# Side-chain replacements in a nanobody against an IclR-type helix-turn-helix protein

The target was an HTH iclR-type domain-containing protein from Microbacteriaceae, of which the sequence used may represent a single domain. The site examined was mostly helical, with contributions from strands and loops. The binder was a 121-residue nanobody (VHH).

Target sequence: MADLSCLELQLALNTVEGVELMRALDSGPLTLSDLGRHTGVDVLPLARITRTLMGYGVLVRRQNGEYARTDISAREAVAH

Starting binder sequence: QVQLVESGGGSVQAGGSLRLSCAASGVSVSILDMGWFRQAPGKQREFVAAIMSDDDETYYADSVKGRFTITRDNAKNTMYLQMDSLKPEDTAVYYCNAEYARTLLNTKSYWGQGTQVTVSS

All structures and binding effects described here were predicted by computation, and none was measured. Residues were numbered sequentially along each chain, not by an antibody scheme. Every replacement was made in the binder, on the running best. Initially this was the starting sequence, which had no reliably modelled binding position.

## Design 1: p.Glu57Asp/p.Leu104Phe

As a result of p.Glu57Asp/p.Leu104Phe, predicted affinity was neither gained nor lost. The replacements shortened an acidic CDR2 side chain and added an aromatic ring to CDR3. Placement on the target remained uncertain, and the starting sequence was kept.

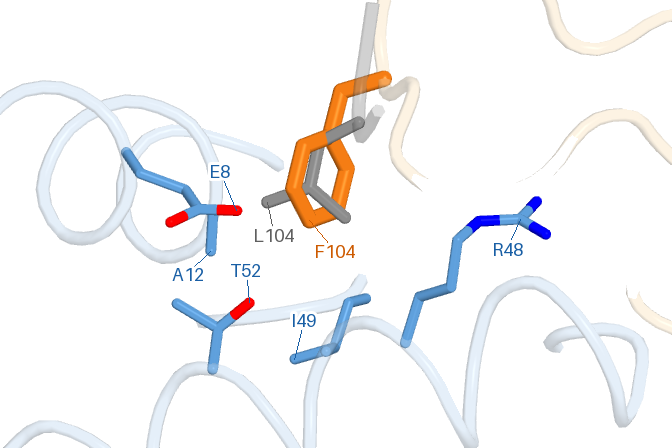
Close-up of p.Leu104Phe with target Glu8, Ala12, Arg48, Ile49 and Thr52, showing the old side chain in gray, the new in orange and target residues in blue. Each close-up shows one of several predicted models, with close polar atoms joined by dashes; a bond that most other predictions lack is treated as absent in the text.

## Design 2: p.Met52Gln/p.Asn97Glu

Carrying p.Met52Gln/p.Asn97Glu, the nanobody was predicted to bind more weakly than the running best. A hydrophobic CDR2 residue became polar, and CDR3 acquired a negative charge. With neither version reliably docked, contacts could not explain the decline.

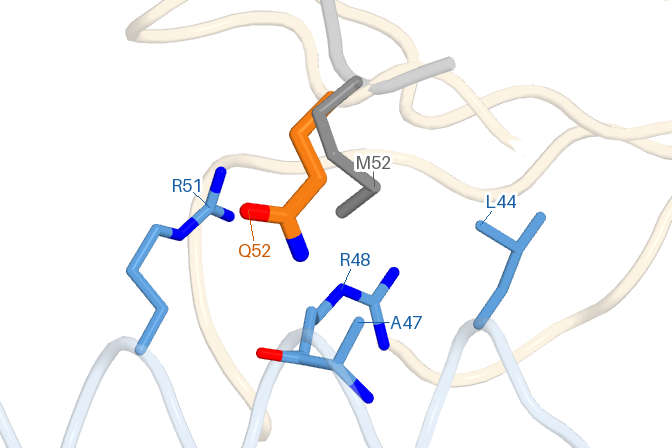
Close-up of p.Met52Gln with target Leu44, Ala47, Arg48 and Arg51.

## Design 3: p.Met52Asp/p.Asn97Tyr

It seemed from the prediction that p.Met52Asp/p.Asn97Tyr left affinity lower. The same positions received an acid and an aromatic ring, again without a dependable complex. Both weaker designs lacked binder Met52, hinting that its hydrophobic side chain was useful, although position 97 also changed each time.

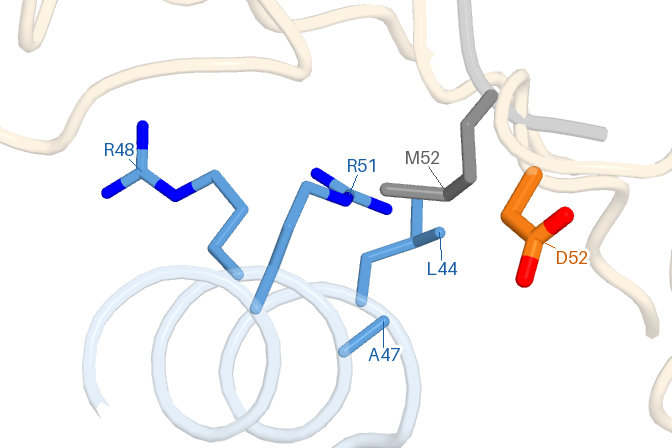
Close-up of p.Met52Asp with target Leu44, Ala47, Arg48 and Arg51.

## Design 4: p.Glu57Lys/p.Asn97Thr

For this binder, p.Glu57Lys/p.Asn97Thr hindered predicted binding. It reversed a CDR2 charge and put a small branched residue in CDR3. Lysine might have been repelled by the target's arginines, but the docking was too uncertain to tell.

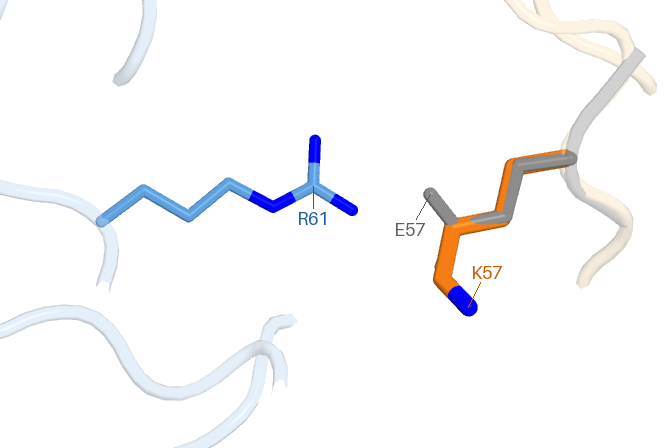
Close-up of p.Glu57Lys with target Arg61, the old binder superimposed on the new pose.

## Design 5: p.Ser28Thr/p.Arg102Val

Variant p.Ser28Thr/p.Arg102Val was computationally annotated as affinity-preserving. Adding a methyl group in CDR1 and removing a positive charge from CDR3 left the binding position unresolved. The starting sequence remained the running best.

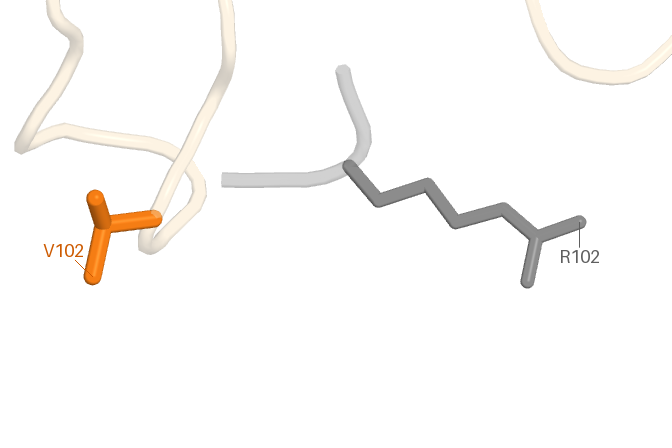
Close-up of p.Arg102Val, the old binder superimposed on the new pose, with no target residue near enough to draw.

## Design 6: p.Glu99Tyr/p.Leu104Phe

As a result of p.Glu99Tyr/p.Leu104Phe, predicted affinity was gained. A credible complex appeared, anchored by both new CDR3 rings. Tyr99 hydrogen-bonded to target Asp42 and lay against target Leu44 and Pro45, while Phe104 covered target Glu8, Ala12, Ile49 and Thr52.

These largely nonpolar patches plausibly suited aromatic side chains. Phe104 had brought no gain in design 1, suggesting that Tyr99 mattered, alone or in partnership with it. This design became the running best.

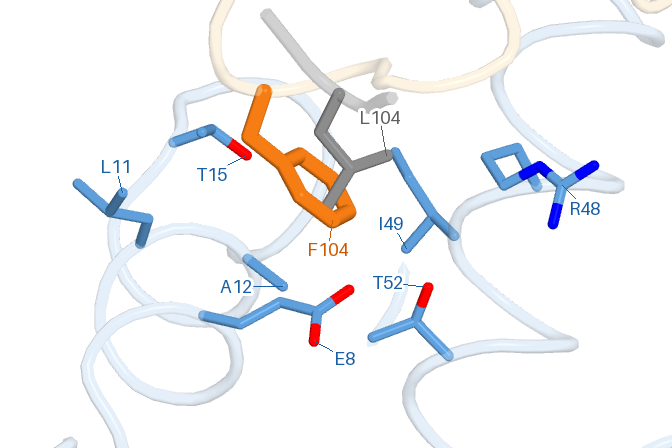
Close-up of p.Leu104Phe with target Glu8, Leu11, Ala12, Thr15, Arg48, Ile49 and Thr52.

## Design 7: p.Ser53Ala/p.Phe104Tyr

Carrying p.Ser53Ala/p.Phe104Tyr, the nanobody was expected to bind about as well as the running best. In CDR2, alanine gave up the serine's hydrogen bond to target Arg48. Tyr104 contacted target Leu11, Ala12, Arg48 and Ile49 and hydrogen-bonded to target Thr52. The changes may have offset each other, or both may have mattered little. Neither was retained.

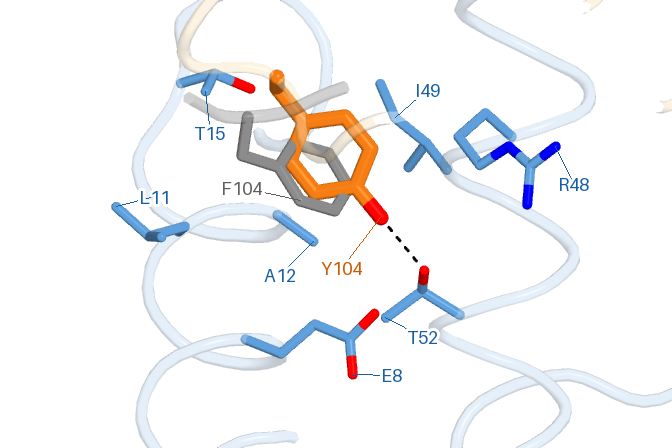
Close-up of p.Phe104Tyr with target Glu8, Leu11, Ala12, Thr15, Arg48, Ile49 and Thr52.

## Design 8: p.Gly35Ile/p.Glu57Leu

It seemed that p.Gly35Ile/p.Glu57Leu left predicted affinity far lower. The binder no longer docked reliably. Its Glu57 had formed salt bridges with target Arg51 and Arg61, which leucine could not reproduce. Gly35, in CDR1, had only grazed target Leu44, and isoleucine may have crowded that spot. Either change could have been responsible.

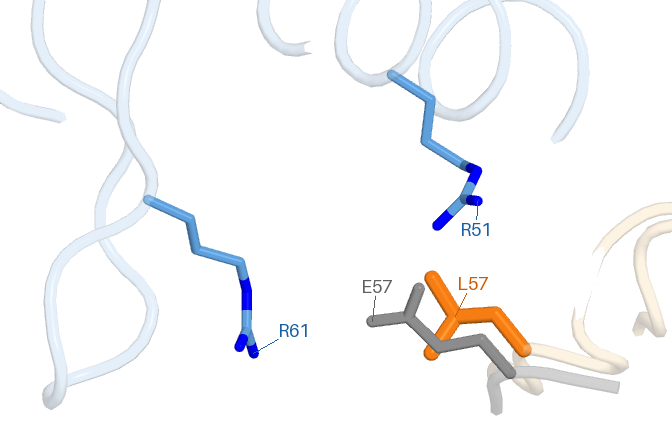
Close-up of p.Glu57Leu with target Arg51 and Arg61.

## Design 9: p.Tyr59Pro/p.Phe104Met

For this binder, p.Tyr59Pro/p.Phe104Met hindered modelled binding. In CDR2, Tyr59 had touched target Leu32 and Ala47, whereas proline reached only Leu32. Met104 kept much of the ring's footprint but exchanged target Glu8 for Arg48. The backbone of binder Ala101 also lost its hydrogen bond to that arginine. Backbone strain from proline or looser packing by methionine could have contributed.

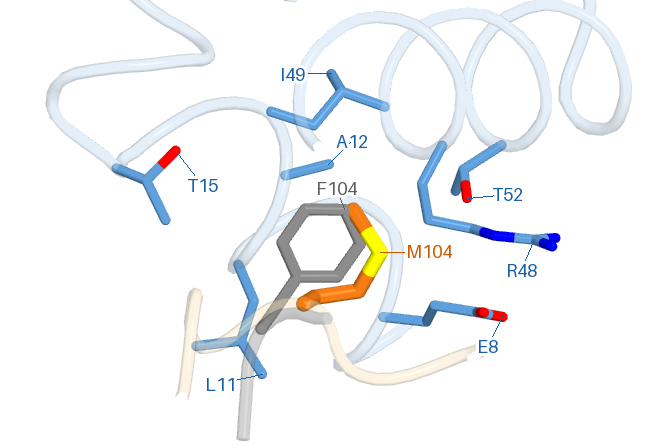
Close-up of p.Phe104Met with target Glu8, Leu11, Ala12, Thr15, Arg48, Ile49 and Thr52.

## Design 10: p.Asp33Gln/p.Asp55Tyr

Variant p.Asp33Gln/p.Asp55Tyr was annotated as strongly affinity-lowering in the prediction. Asp33, in CDR1, had rested on target Leu44 and formed a salt bridge with target Arg48. Asp55, in CDR2, had paired with target Arg51. With both acids neutralized, no trustworthy complex remained, suggesting that charge pairing helped to position the binder.

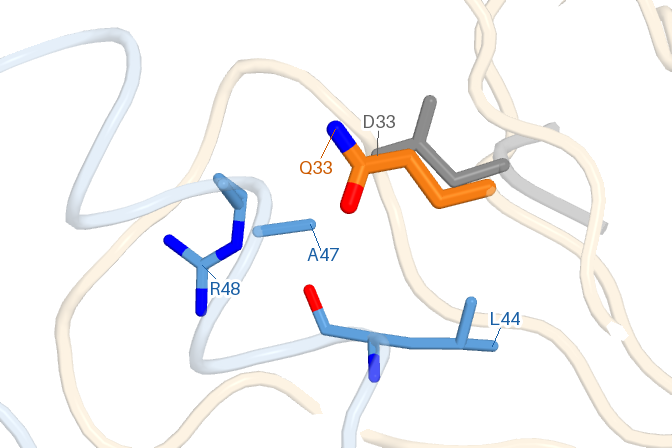
Close-up of p.Asp33Gln with target Leu44, Ala47 and Arg48.

## Design 11: p.Met52Ala/p.Phe104Ile

As a result of p.Met52Ala/p.Phe104Ile, much of the predicted affinity was lost. Binder Met52 had lain across target Ala47, Arg48 and Arg51, and Phe104 had covered the patch around target Ala12 and Ile49. With both side chains smaller, placement became uncertain. Reduced hydrophobic packing was a likely cause, consistent with designs 2 and 3, although the two effects were not separated.

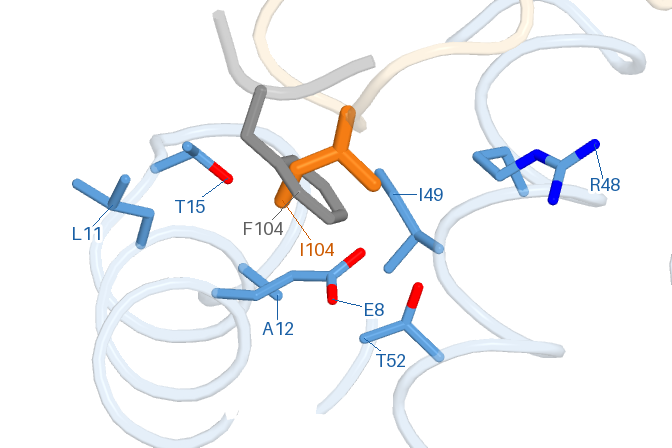
Close-up of p.Phe104Ile with target Glu8, Leu11, Ala12, Thr15, Arg48, Ile49 and Thr52.

## Design 12: p.Asn97Glu/p.Arg102Pro

Carrying p.Asn97Glu/p.Arg102Pro, the nanobody was predicted to bind more strongly than the running best. Glu97 packed against target Leu44, which asparagine had scarcely reached, but approached the like-charged target Asp42. Position 102 made no stable contact before or after. Binder Tyr99 gained packing on target Arg48 and lost its hydrogen bond to target Asp42. The binder's Tyr59 and Ala101 also lost their respective contacts with target Ala47 and Arg48.

These mixed changes did not clearly explain the gain. Proline may have stiffened CDR3, and the added net negative charge may have suited the target's arginines. Both replacements were carried forward.

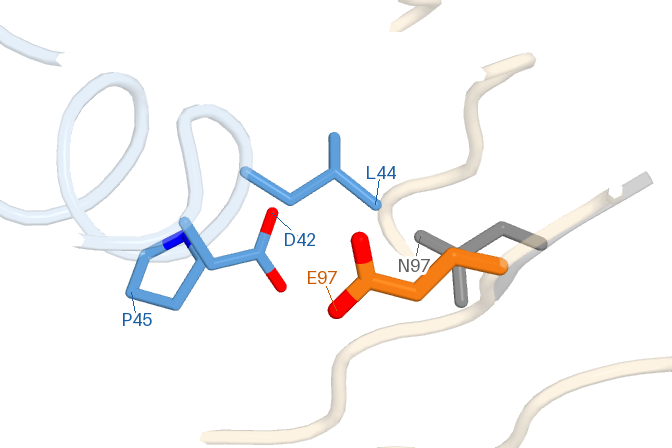
Close-up of p.Asn97Glu with target Asp42, Leu44 and Pro45.

## Design 13: p.Thr103Tyr/p.Phe104Leu

It seemed that p.Thr103Tyr/p.Phe104Leu left predicted affinity where it was. Leu104 kept target Glu8, Leu11 and Ala12 but lost target Thr15, Arg48, Ile49 and Thr52, which the ring had by then covered. Its CDR3 neighbor Tyr103 reached target Leu4, whereas threonine had only brushed target Leu11. This new packing may have compensated. The running best was unchanged.

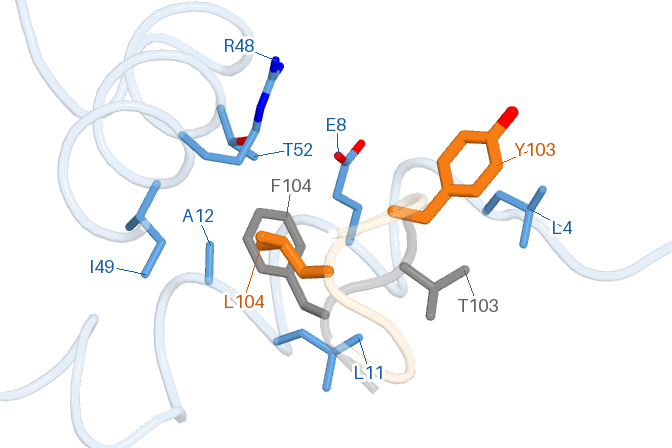
Close-up of p.Thr103Tyr/p.Phe104Leu with target Leu4, Glu8, Leu11, Ala12, Arg48, Ile49 and Thr52.

## Design 14: p.Asp33Glu/p.Ala50Leu

For this binder, p.Asp33Glu/p.Ala50Leu was predicted to be binding-neutral. Glu33 kept the aspartate's contacts, including the salt bridge with target Arg48, and added packing on that arginine. In CDR2, Leu50 pressed against target Leu44 and Ala47, where alanine had made little contact. Binder Tyr59 gained hydrogen bonds to target Arg61 and Tyr67. The extra contacts brought no evident benefit, and the pair was not kept.

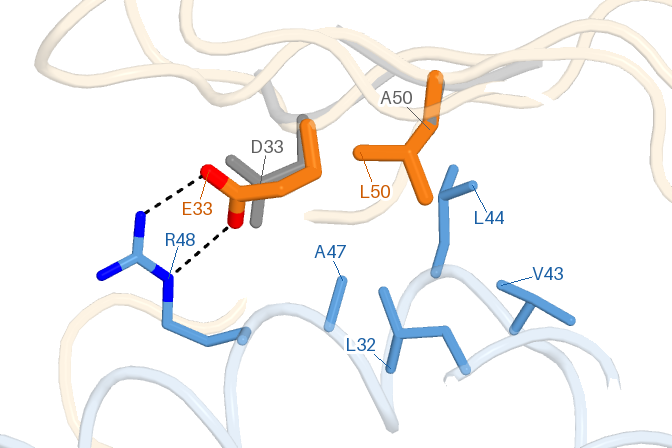
Close-up of p.Asp33Glu/p.Ala50Leu with target Leu32, Val43, Leu44, Ala47 and Arg48.

## Design 15: p.Ala50Val/p.Tyr59Asp

Variant p.Ala50Val/p.Tyr59Asp was computationally annotated as affinity-enhancing. Val50 closed the gap that alanine had left beside target Leu44. Asp59 kept the tyrosine's contact with target Leu32 and added a salt bridge to Arg61 and a hydrogen bond to Tyr67, both on target strands. The binder's framework Phe47 also came to rest on target Ser33.

Added bulk at position 50 had accompanied no gain in design 14, so the new charge pair was an attractive but unproven explanation. This design became the running best.

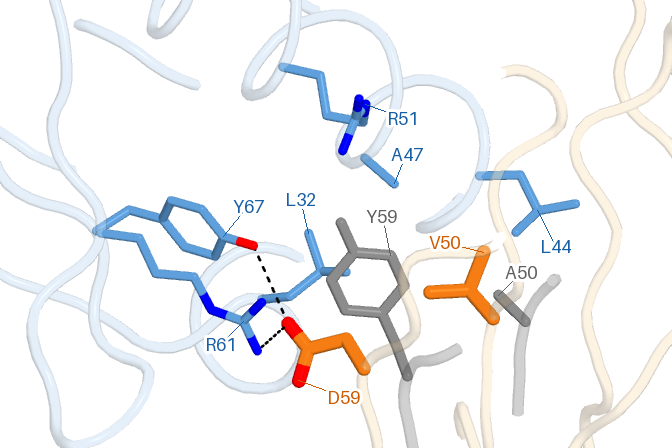
Close-up of p.Ala50Val/p.Tyr59Asp with target Leu32, Leu44, Ala47, Arg51, Arg61 and Tyr67.

## Design 16: p.Asp59Gln/p.Glu97Tyr

As a result of p.Asp59Gln/p.Glu97Tyr, predicted affinity fell. Gln59 hydrogen-bonded to target Arg61 and Tyr67 but lost the salt bridge and the contact with target Leu32. Tyr97 replaced the like-charge encounter at target Asp42 with a hydrogen bond and packed on target Leu44 and Pro45, while binder framework Phe37 lost contact with that leucine. The missing charge pair and framework packing may have outweighed the local improvement.

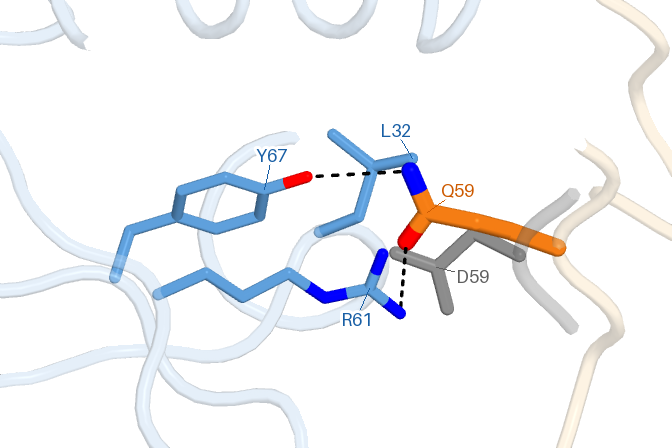
Close-up of p.Asp59Gln with target Leu32, Arg61 and Tyr67.

## Design 17: p.Asp59Leu/p.Ala101Val

Carrying p.Asp59Leu/p.Ala101Val, the nanobody was predicted to bind far more weakly than the running best. Leu59 could form neither the salt bridge to target Arg61 nor the hydrogen bond to target Tyr67, and barely met them. In CDR3, Val101 only skimmed target Arg48, as alanine had.

Binder Asp33 gained packing on target Leu44, but binder Phe47 and Phe104 drew away from target Ser33 and Thr15, respectively. Loss of the polar bonds at position 59 seemed the likelier cause, and the running best stood.

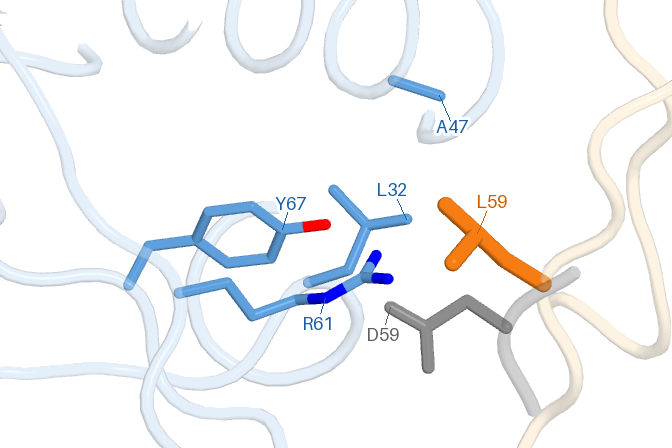
Close-up of p.Asp59Leu with target Leu32, Ala47, Arg61 and Tyr67.

## Design 18: p.Gly35Pro/p.Tyr99Gly

It seemed that p.Gly35Pro/p.Tyr99Gly left modelled affinity lower. Glycine at position 99 gave up the ring's packing on target Leu44, Pro45 and Arg48, while Pro35 gained packing on target Val43 and Leu44.

The binder shifted, and its Asp33 switched salt-bridge partners from target Arg48 to Arg51. Its Val50 and Met52 reached target Val43 and Leu32, respectively, while its Phe37 and Val50 left target Leu44. The new contacts apparently did not make up for those lost, and the design was set aside.

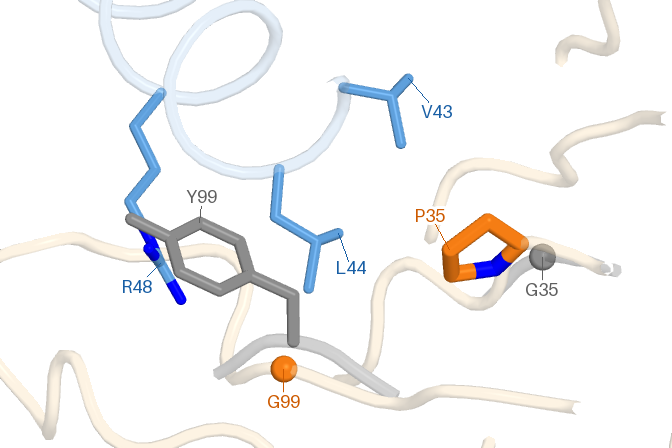
Close-up of p.Gly35Pro/p.Tyr99Gly with target Val43, Leu44 and Arg48, the old binder superimposed on the new pose.

## Design 19: p.Tyr99Asn/p.Phe104His

For this binder, p.Tyr99Asn/p.Phe104His hindered predicted binding. Asn99 retained only target Leu44 among the tyrosine's partners. His104 kept target Glu8, Arg48 and Ile49 but lost target Leu11, Ala12, Thr15 and Thr52. Binder Asp33 gained contact with target Leu44, and binder Phe37 lost it. The smaller, more polar side chains probably covered these patches less effectively.

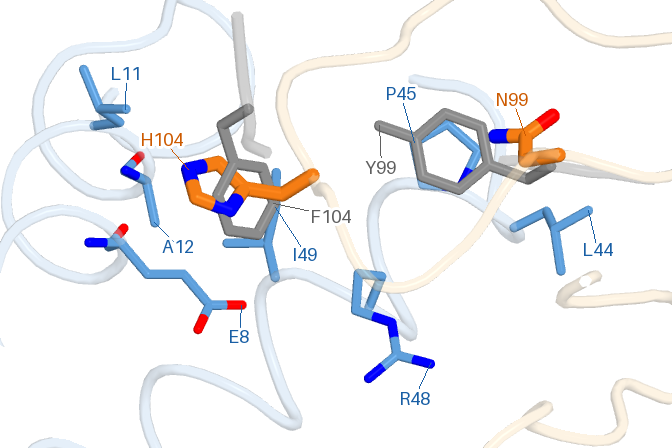
Close-up of p.Tyr99Asn/p.Phe104His with target Glu8, Leu11, Ala12, Leu44, Pro45, Arg48 and Ile49.

## Resulting binder and target preferences

The best binder overall was design 15, carrying p.Ala50Val/p.Tyr59Asp/p.Asn97Glu/p.Glu99Tyr/p.Arg102Pro/p.Leu104Phe. It was predicted to bind far better than the starting sequence, with moderate confidence in the interface.

Final binder sequence: QVQLVESGGGSVQAGGSLRLSCAASGVSVSILDMGWFRQAPGKQREFVAVIMSDDDETDYADSVKGRFTITRDNAKNTMYLQMDSLKPEDTAVYYCEAYYAPTFLNTKSYWGQGTQVTVSS

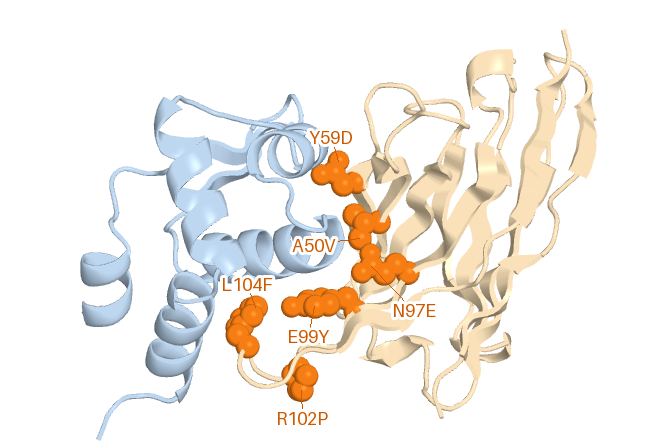
The whole final complex, with the target pale blue, the binder pale orange and side chains differing from the start as orange spheres.

The predictions favored acidic binder residues facing the target's arginines. Asp33 paired with target Arg48, Asp54 with Arg48 and Arg51, Asp55 and Glu57 with Arg51, and Asp59 with Arg61. Glutamate was tolerated at position 33.

They also favored hydrophobic cover of the target's helices. Binder Tyr99 lay over target Leu44 and Pro45, supported by Val50 and framework Phe37 and Phe47 around target Val43 and Leu44. Binder Met52 spanned target Ala47, Arg48 and Arg51. Position 104 suited a large ring, phenylalanine or tyrosine, against target Leu11, Ala12 and Ile49, although leucine sufficed alongside binder Tyr103. Binder Glu97 and Pro102 were favored together, for reasons that remained unclear.

The predictions argued against removing the binder's arginine-facing charges, replacing its Met52 with small or polar residues, shrinking its Tyr99, or filling its Gly35 position. Because every replacement was made as part of a pair, these preferences remained inferences about individual positions.